# Reading a nanobody interface with DsrD

## The starting design

The starting design is a 118-residue nanobody (VHH) that sits against a helical surface of the bacterial protein DsrD and reaches its neighbouring loops.

Target sequence: MGTPTVDQVAEAMLELVTVTKGKKNLKAPDLKKAMFEKFGEENIDKKMCKLAIRQLIDGGQCIYSYFGGSYITLPPEEGEEG

Starting nanobody: QLQLVESGGGLVQAGGSLRLSCTASGSIFVAGWFRQGPGKEREFVASISWIGGYTYYADSVKGRFTISRDNAKNTLYLQMNSLKSEDTAVYYCAAIAGYSRSGRYLHWGKGTRVTVSS

The two are predicted to dock like this:
Amino acid sequence: MGTPTVDQVAEAMLELVTVTKGKKNLKAPDLKKAMFEKFGEENIDKKMCKLAIRQLIDGGQCIYSYFGGSYITLPPEEGEEG
Amino acid sequence: QLQLVESGGGLVQAGGSLRLSCTASGSIFVAGWFRQGPGKEREFVASISWIGGYTYYADSVKGRFTISRDNAKNTLYLQMNSLKSEDTAVYYCAAIAGYSRSGRYLHWGKGTRVTVSS
């Protein structure tokens, strides 16, 4: 299992956020732990996880949702409030 | 255009097992199964991420149902064991397309009927 790129880590994080959408609250430490489990602790570090989260937030694929803590989740979907 | 086709529904006795399949015609990011029982709202059953294989289950099916996929066949599966009468529903395959990443299940099959007899 080789060293992933930041893009690959971000993709895996987005997969996890998406598959649990609306059912489980995920914070940055939860995502980091899941990535260490997926890629192996020898192949990935906290800096890569921080960069991957930043990529998802800056790119608009995820948002911080502040309620009892800073959760990382998907942006609101167009039209689903209706 | 991502199209989804379910199969494998039918009549089964309580306690029995059934496997549903869903073949997709395009790229998937996340896929899932939903169901709608008689007189009920459609409800989430299970989801799986396509590359990484992360899964999530509704509490009502956890331990009894297993979602899986075969990336080479572009096919989603739902193995249903220990079936109960309350599992009677039309089961829908749904997906978030790989090209979309919108977070919405915008692609749905027509459904396959599962009837669990006591």

Residues are numbered sequentially along each chain, not by an antibody scheme. All structures and binding effects here are computed, and none has been tested by experiment.

The binder's Phe29, Val30 and Tyr54 lie against the target helix that carries Leu14, Glu15, Leu16, Thr18 and Val19. Target Glu15 forms hydrogen bonds with binder Ser49 and the backbones of Ile51 and Gly52, while binder Ser47 bonds to the backbone of target Val19. The binder's Phe44 and Tyr56 meet the target loop around Lys23, and its Arg101 and Arg104 form salt bridges with target Glu11 and Glu77, respectively.

Each step compares one binder mutation with the parent, the best design so far.

## Step 1: F29L

F29L greatly reduces predicted binding. Phe29 rests against target Leu14, Glu15 and Thr18, whereas the leucine variant cannot be placed reliably. Leucine is also hydrophobic, but probably covers this stretch of helix less well than a broad ring. Phe29 stays.

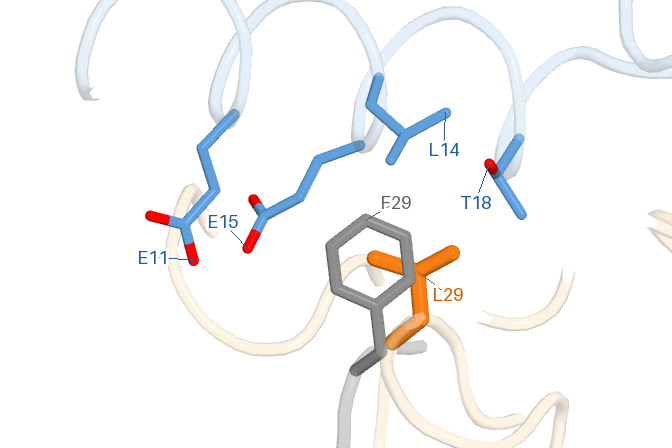
F29L is shown with the old side chain in gray, the new one in orange, and target Glu11, Leu14, Glu15 and Thr18 in blue. Only one of the repeated predictions is pictured each time, with dashes for its possible hydrogen bonds; some don't hold up in repeat predictions, and the text doesn't count them.

## Step 2: V30A

With V30A, the nanobody is much less likely to bind, by the model. Val30 touches target Thr18 and Val19, and no dependable complex emerges with alanine. Trimming the branched side chain may leave a gap against the helix, so valine is retained.

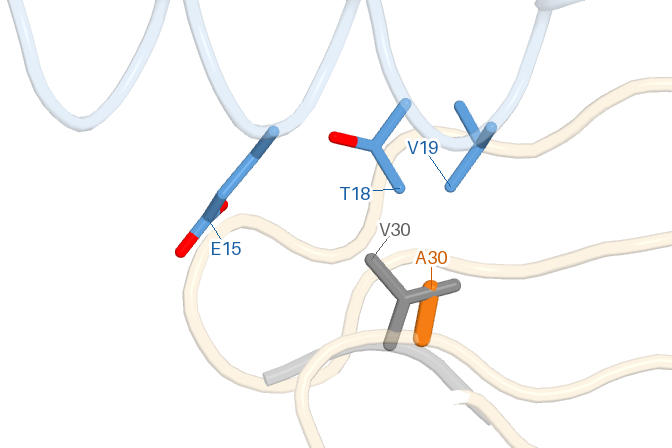
V30A is shown beside target Glu15, Thr18 and Val19.

## Step 3: Y54L

Y54L is predicted to destabilize the complex. Tyr54 leans on target Leu16, but the variant's position is uncertain. A plausible reading is that leucine lacks the reach and flat face of the ring. The parent stands.

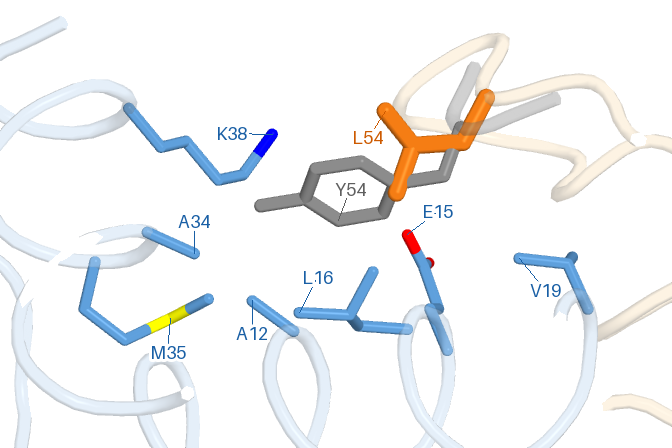
Y54L appears with target residues including Leu16, Met35 and Lys38.

## Step 4: G52A

Predicted binding is greatly improved by G52A. Ala52 keeps glycine's backbone hydrogen bond to target Glu15 and adds contact with target Lys38. Elsewhere, binder Tyr54 gains packing against target Met35 and binder Ser102 against target Glu77, while binder Tyr56 loses target Thr20. The methyl group may both fill space and restrain a flexible loop. G52A is carried forward.

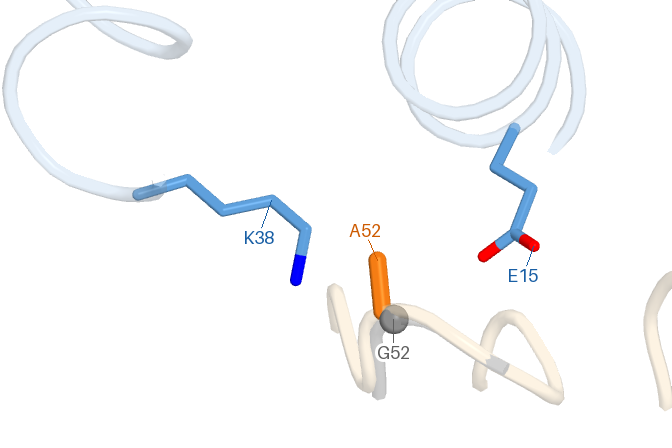
G52A is drawn with target Glu15 and Lys38.

## Step 5: Y54R

Y54R sharply reduces predicted binding and is dropped. The parent's ring contacts target Leu16 and Met35, and the arginine variant has no trustworthy placement. A positive charge probably suits this nonpolar patch poorly, especially with target Lys38 nearby.

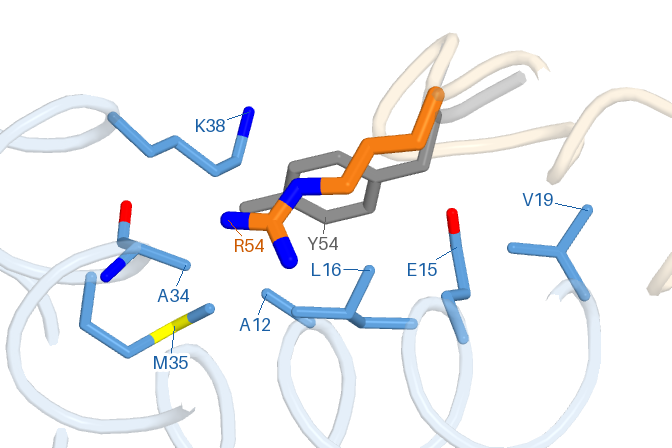
Y54R is overlaid on the parent's pose, near target Leu16, Met35 and Lys38.

## Step 6: S102T

S102T leaves predicted binding essentially unchanged. Ser102 touches and hydrogen-bonds to target Glu77, whereas Thr102 only grazes target Lys21, Leu74 and Glu77. Losing the bond at no clear cost suggests that it contributes little. The parent keeps serine.

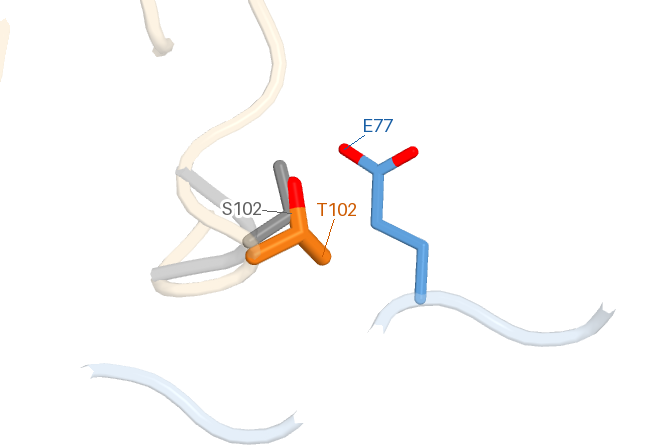
S102T is shown next to target Glu77.

## Step 7: S49M

The model makes the S49M variant far less likely to bind. Ser49 fits against target Glu15 and hydrogen-bonds to it. Methionine has no hydroxyl and needs more room; either could matter, though the variant's binding geometry is unresolved. Ser49 remains.

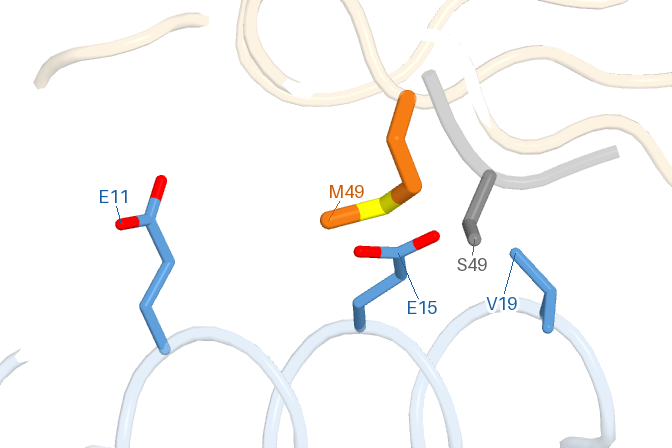
S49M appears alongside target Glu11, Glu15 and Val19.

## Step 8: Y54E

Y54E is predicted to destabilize the complex severely and is not kept. A carboxylate replaces the ring that contacts target Leu16 and Met35, and the model settles on no clear arrangement. Since both charges fare badly here, the likely need is for nonpolar surface.

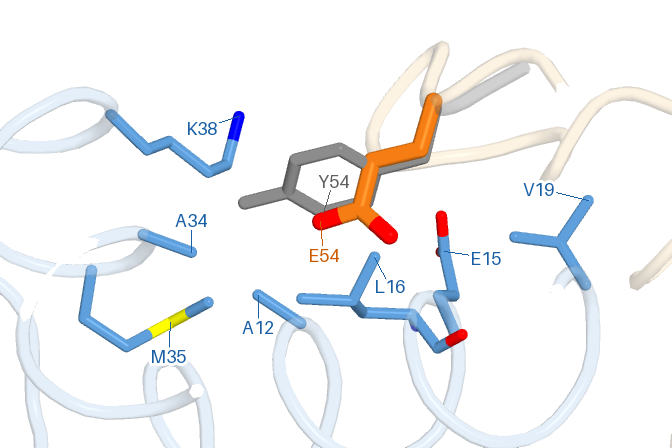
Y54E is superimposed on the parent's pose, with target Glu15, Leu16, Met35 and Lys38.

## Step 9: S49I

Predicted binding falls steeply with S49I, so serine stays. Isoleucine cannot reproduce the side-chain hydrogen bond to target Glu15, and the variant is not docked with any certainty. Together with S49M, this suggests a site for a small polar residue, although neither mutation separates size from polarity.

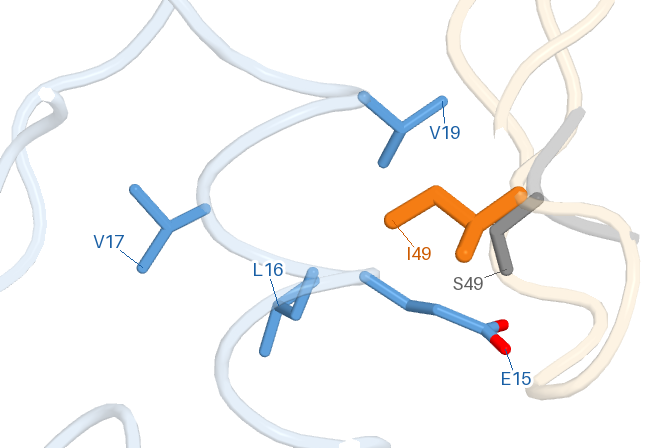
S49I is laid onto the parent's pose beside target Glu15, Leu16, Val17 and Val19.

## Step 10: Y54L

On the parent carrying Ala52, Y54L greatly reduces predicted binding. Tyr54 now reaches target Met35 as well as Leu16, and leucine again yields no reliable structure. The larger penalty than in step 3 may mean that there is more packing to lose. The parent is retained.

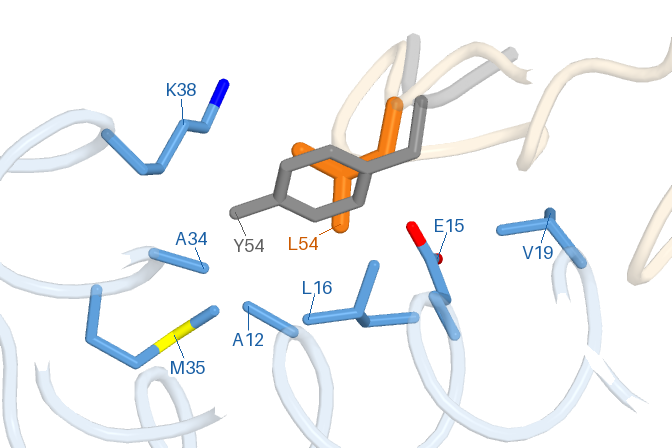
Y54L is shown among target residues including Ala12, Leu16, Met35 and Lys38.

## Step 11: F29L

F29L, now alongside Ala52, makes binding less likely by the model. Leu29 keeps the ring's contacts with target Glu15 and Thr18 but loses Leu14, consistent with poorer coverage of the helix. Binder Ser49 gains contact with target Val19, while binder Ser47 loses its bond to that residue's backbone. The mutation is set aside.

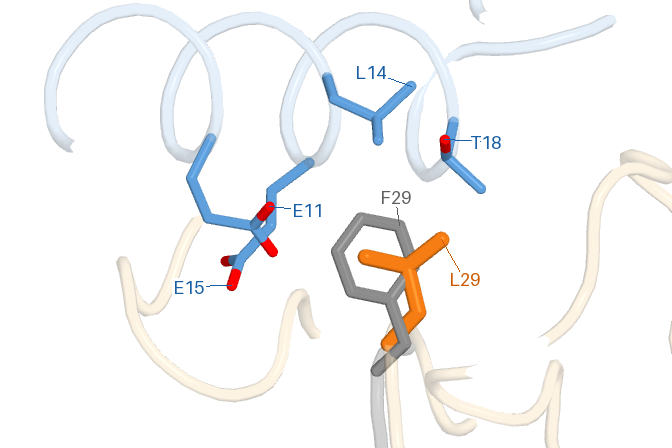
F29L is drawn against target Glu11, Leu14, Glu15 and Thr18.

## Step 12: F29R

F29R reduces predicted binding. Arg29 preserves the contacts with target Leu14, Glu15 and Thr18 and adds a salt bridge to Glu11, and new packing appears around target Val19 and Thr20. However, binder Ser47 and Tyr56 lose their hydrogen bonds to the target backbone at Val19 and Lys23. These losses, or that of the rigid ring, may outweigh the gains. Phe29 stays.

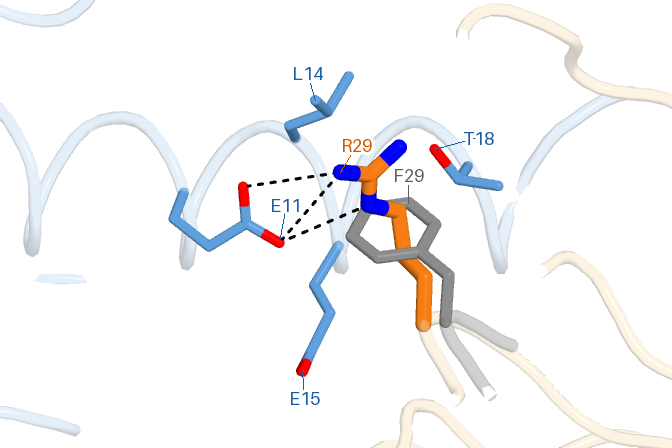
F29R appears with target Glu11, Leu14, Glu15 and Thr18.

## Step 13: Y54F

Y54F is predicted to stabilize the complex. Phe54 holds tyrosine's contacts with target Leu16 and Met35 and extends them to Ala12 and Lys38. The backbone of binder Ala52 gains a hydrogen bond to target Lys38, while binder Ser102 loses its packing against target Glu77. Without the hydroxyl, the ring probably settles more comfortably into this largely nonpolar site. The parent becomes G52A+Y54F.

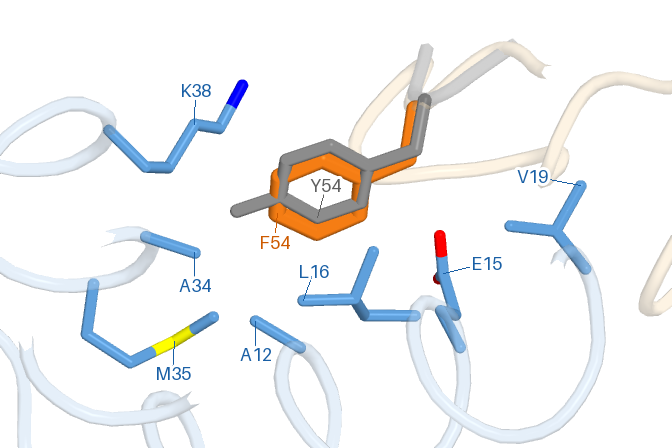
Y54F is shown with target residues including Ala12, Leu16, Met35 and Lys38.

## Step 14: F29R

Added to G52A+Y54F, F29R lowers predicted binding and is not retained. Arginine again keeps the ring's partners and bridges to target Glu11, and binder Ser47 and Tyr56 again lose their bonds to the target backbone. Binder Phe54 also loses target Ala12, though binder Ser49 and Ile96 gain contacts. The recurring pattern suggests that a local gain can disturb the fit elsewhere.

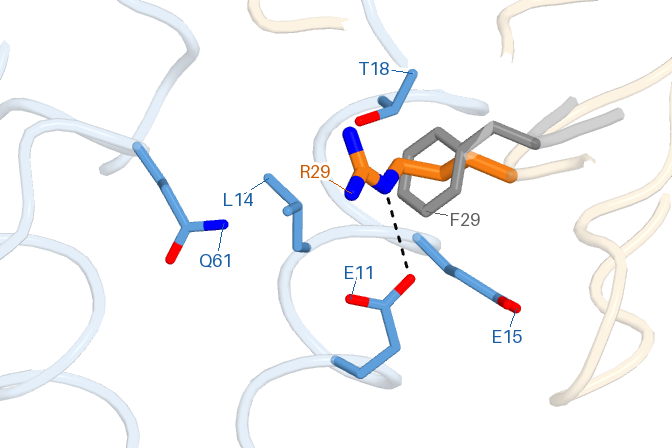
F29R is pictured near target Glu11, Leu14, Glu15, Thr18 and Gln61.

## Step 15: G98R

With G98R, the nanobody is more likely to bind, by the model. Gly98 has no lasting contact with the target, whereas Arg98 forms a salt bridge with target Glu11. Binder Arg104 also gains a salt bridge to target Glu80 and a hydrogen bond to the backbone of Glu78, although it nears the like-charged target Lys21. Unlike F29R, this mutation reaches Glu11 without replacing an interface side chain, which may explain the benefit. G98R joins the parent.

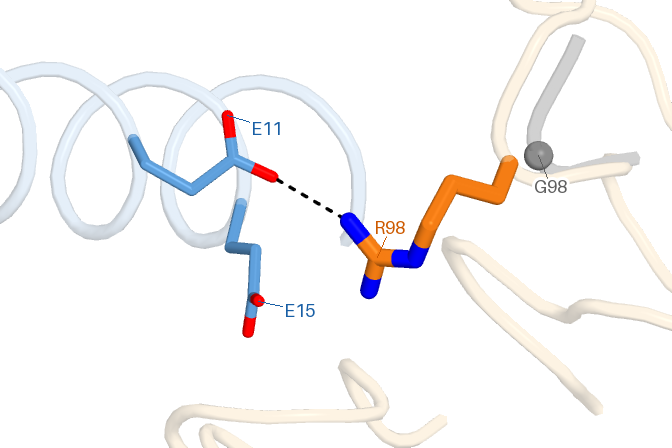
G98R is shown beside target Glu11 and Glu15.

## Step 16: R104Y

R104Y is predicted to destabilize the complex. Tyr104 touches target Glu77 and Glu80 and hydrogen-bonds to the latter, but gives up arginine's salt bridges to both and its bond to the backbone of target Glu78. Attraction to this acidic loop seems to outweigh any repulsion from target Lys21. Arg104 remains.

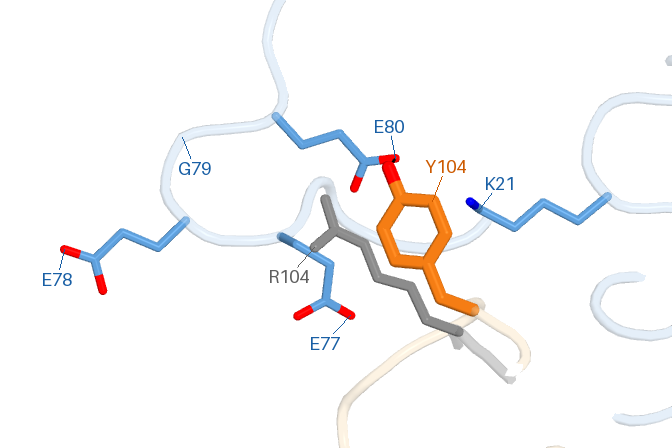
R104Y appears with target Lys21, Glu77, Glu78, Gly79 and Glu80.

## Step 17: G103R

Predicted binding is about the same with G103R. Arg103 keeps glycine's backbone hydrogen bond to target Glu77, adds one to Lys21 and touches Leu74. Binder Arg98 gains a salt bridge to target Glu15, while binder Tyr56 loses its bond to the backbone of target Lys23. The contacts alone do not explain why these gains bring no benefit. The parent keeps glycine.

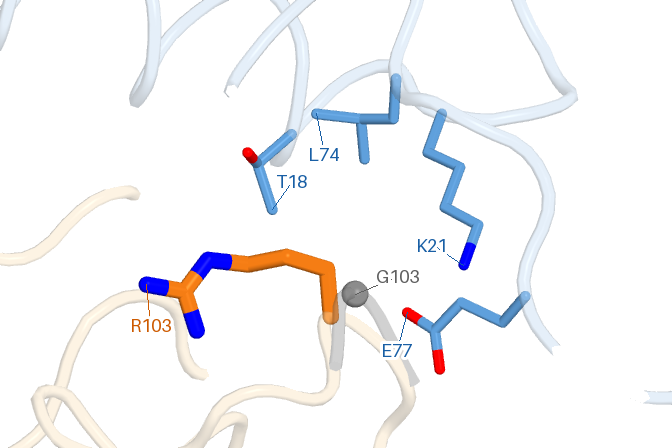
G103R is drawn with target Thr18, Lys21, Leu74 and Glu77.

## The final design: G52A+Y54F+G98R

The highest-ranked variant carries G52A+Y54F+G98R. Its predicted binding is greatly improved over the start, and its interface is modelled with confidence.

Final sequence: QLQLVESGGGLVQAGGSLRLSCTASGSIFVAGWFRQGPGKEREFVASISWIAGFTYYADSVKGRFTISRDNAKNTLYLQMNSLKSEDTAVYYCAAIARYSRSGRYLHWGKGTRVTVSS

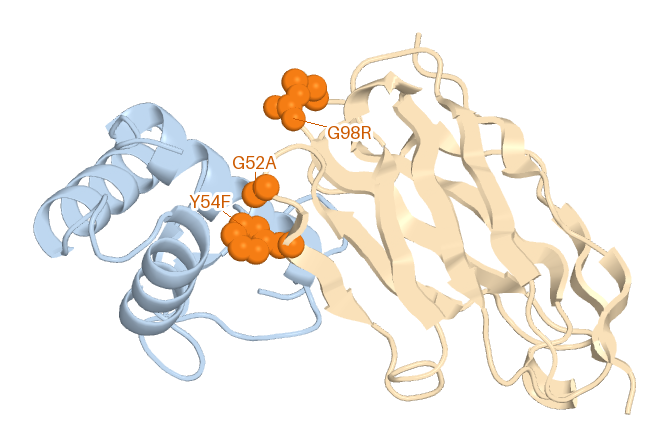
The whole final complex shows the target in pale blue and the binder in pale orange, with the side chains of Ala52, Phe54 and Arg98 as orange spheres.

## What DsrD wants from a binder

The predictions favor hydrophobic cover for the target's helices: binder Phe29 over target Leu14, Glu15 and Thr18, binder Val30 against target Thr18 and Val19, and binder Phe54 among target Ala12, Leu16, Met35 and Lys38. Around target Glu15, they favor the small hydroxyl-bearing Ser49 and backbone hydrogen bonds from binder positions 51 and 52, with alanine much preferred to glycine at 52.

Positive charge is favored at binder positions 98 and 104, where arginines pair with target Glu11 and the acidic Glu77 to Glu80 loop. The mutations tried at 102 and 103 make little predicted difference.

The predictions argue against leucine or arginine at binder position 29, alanine at 30, bulky hydrophobic residues at 49, leucine or charged residues at 54, and tyrosine at 104. They favor adding a salt bridge from an unused position while leaving the existing packing intact.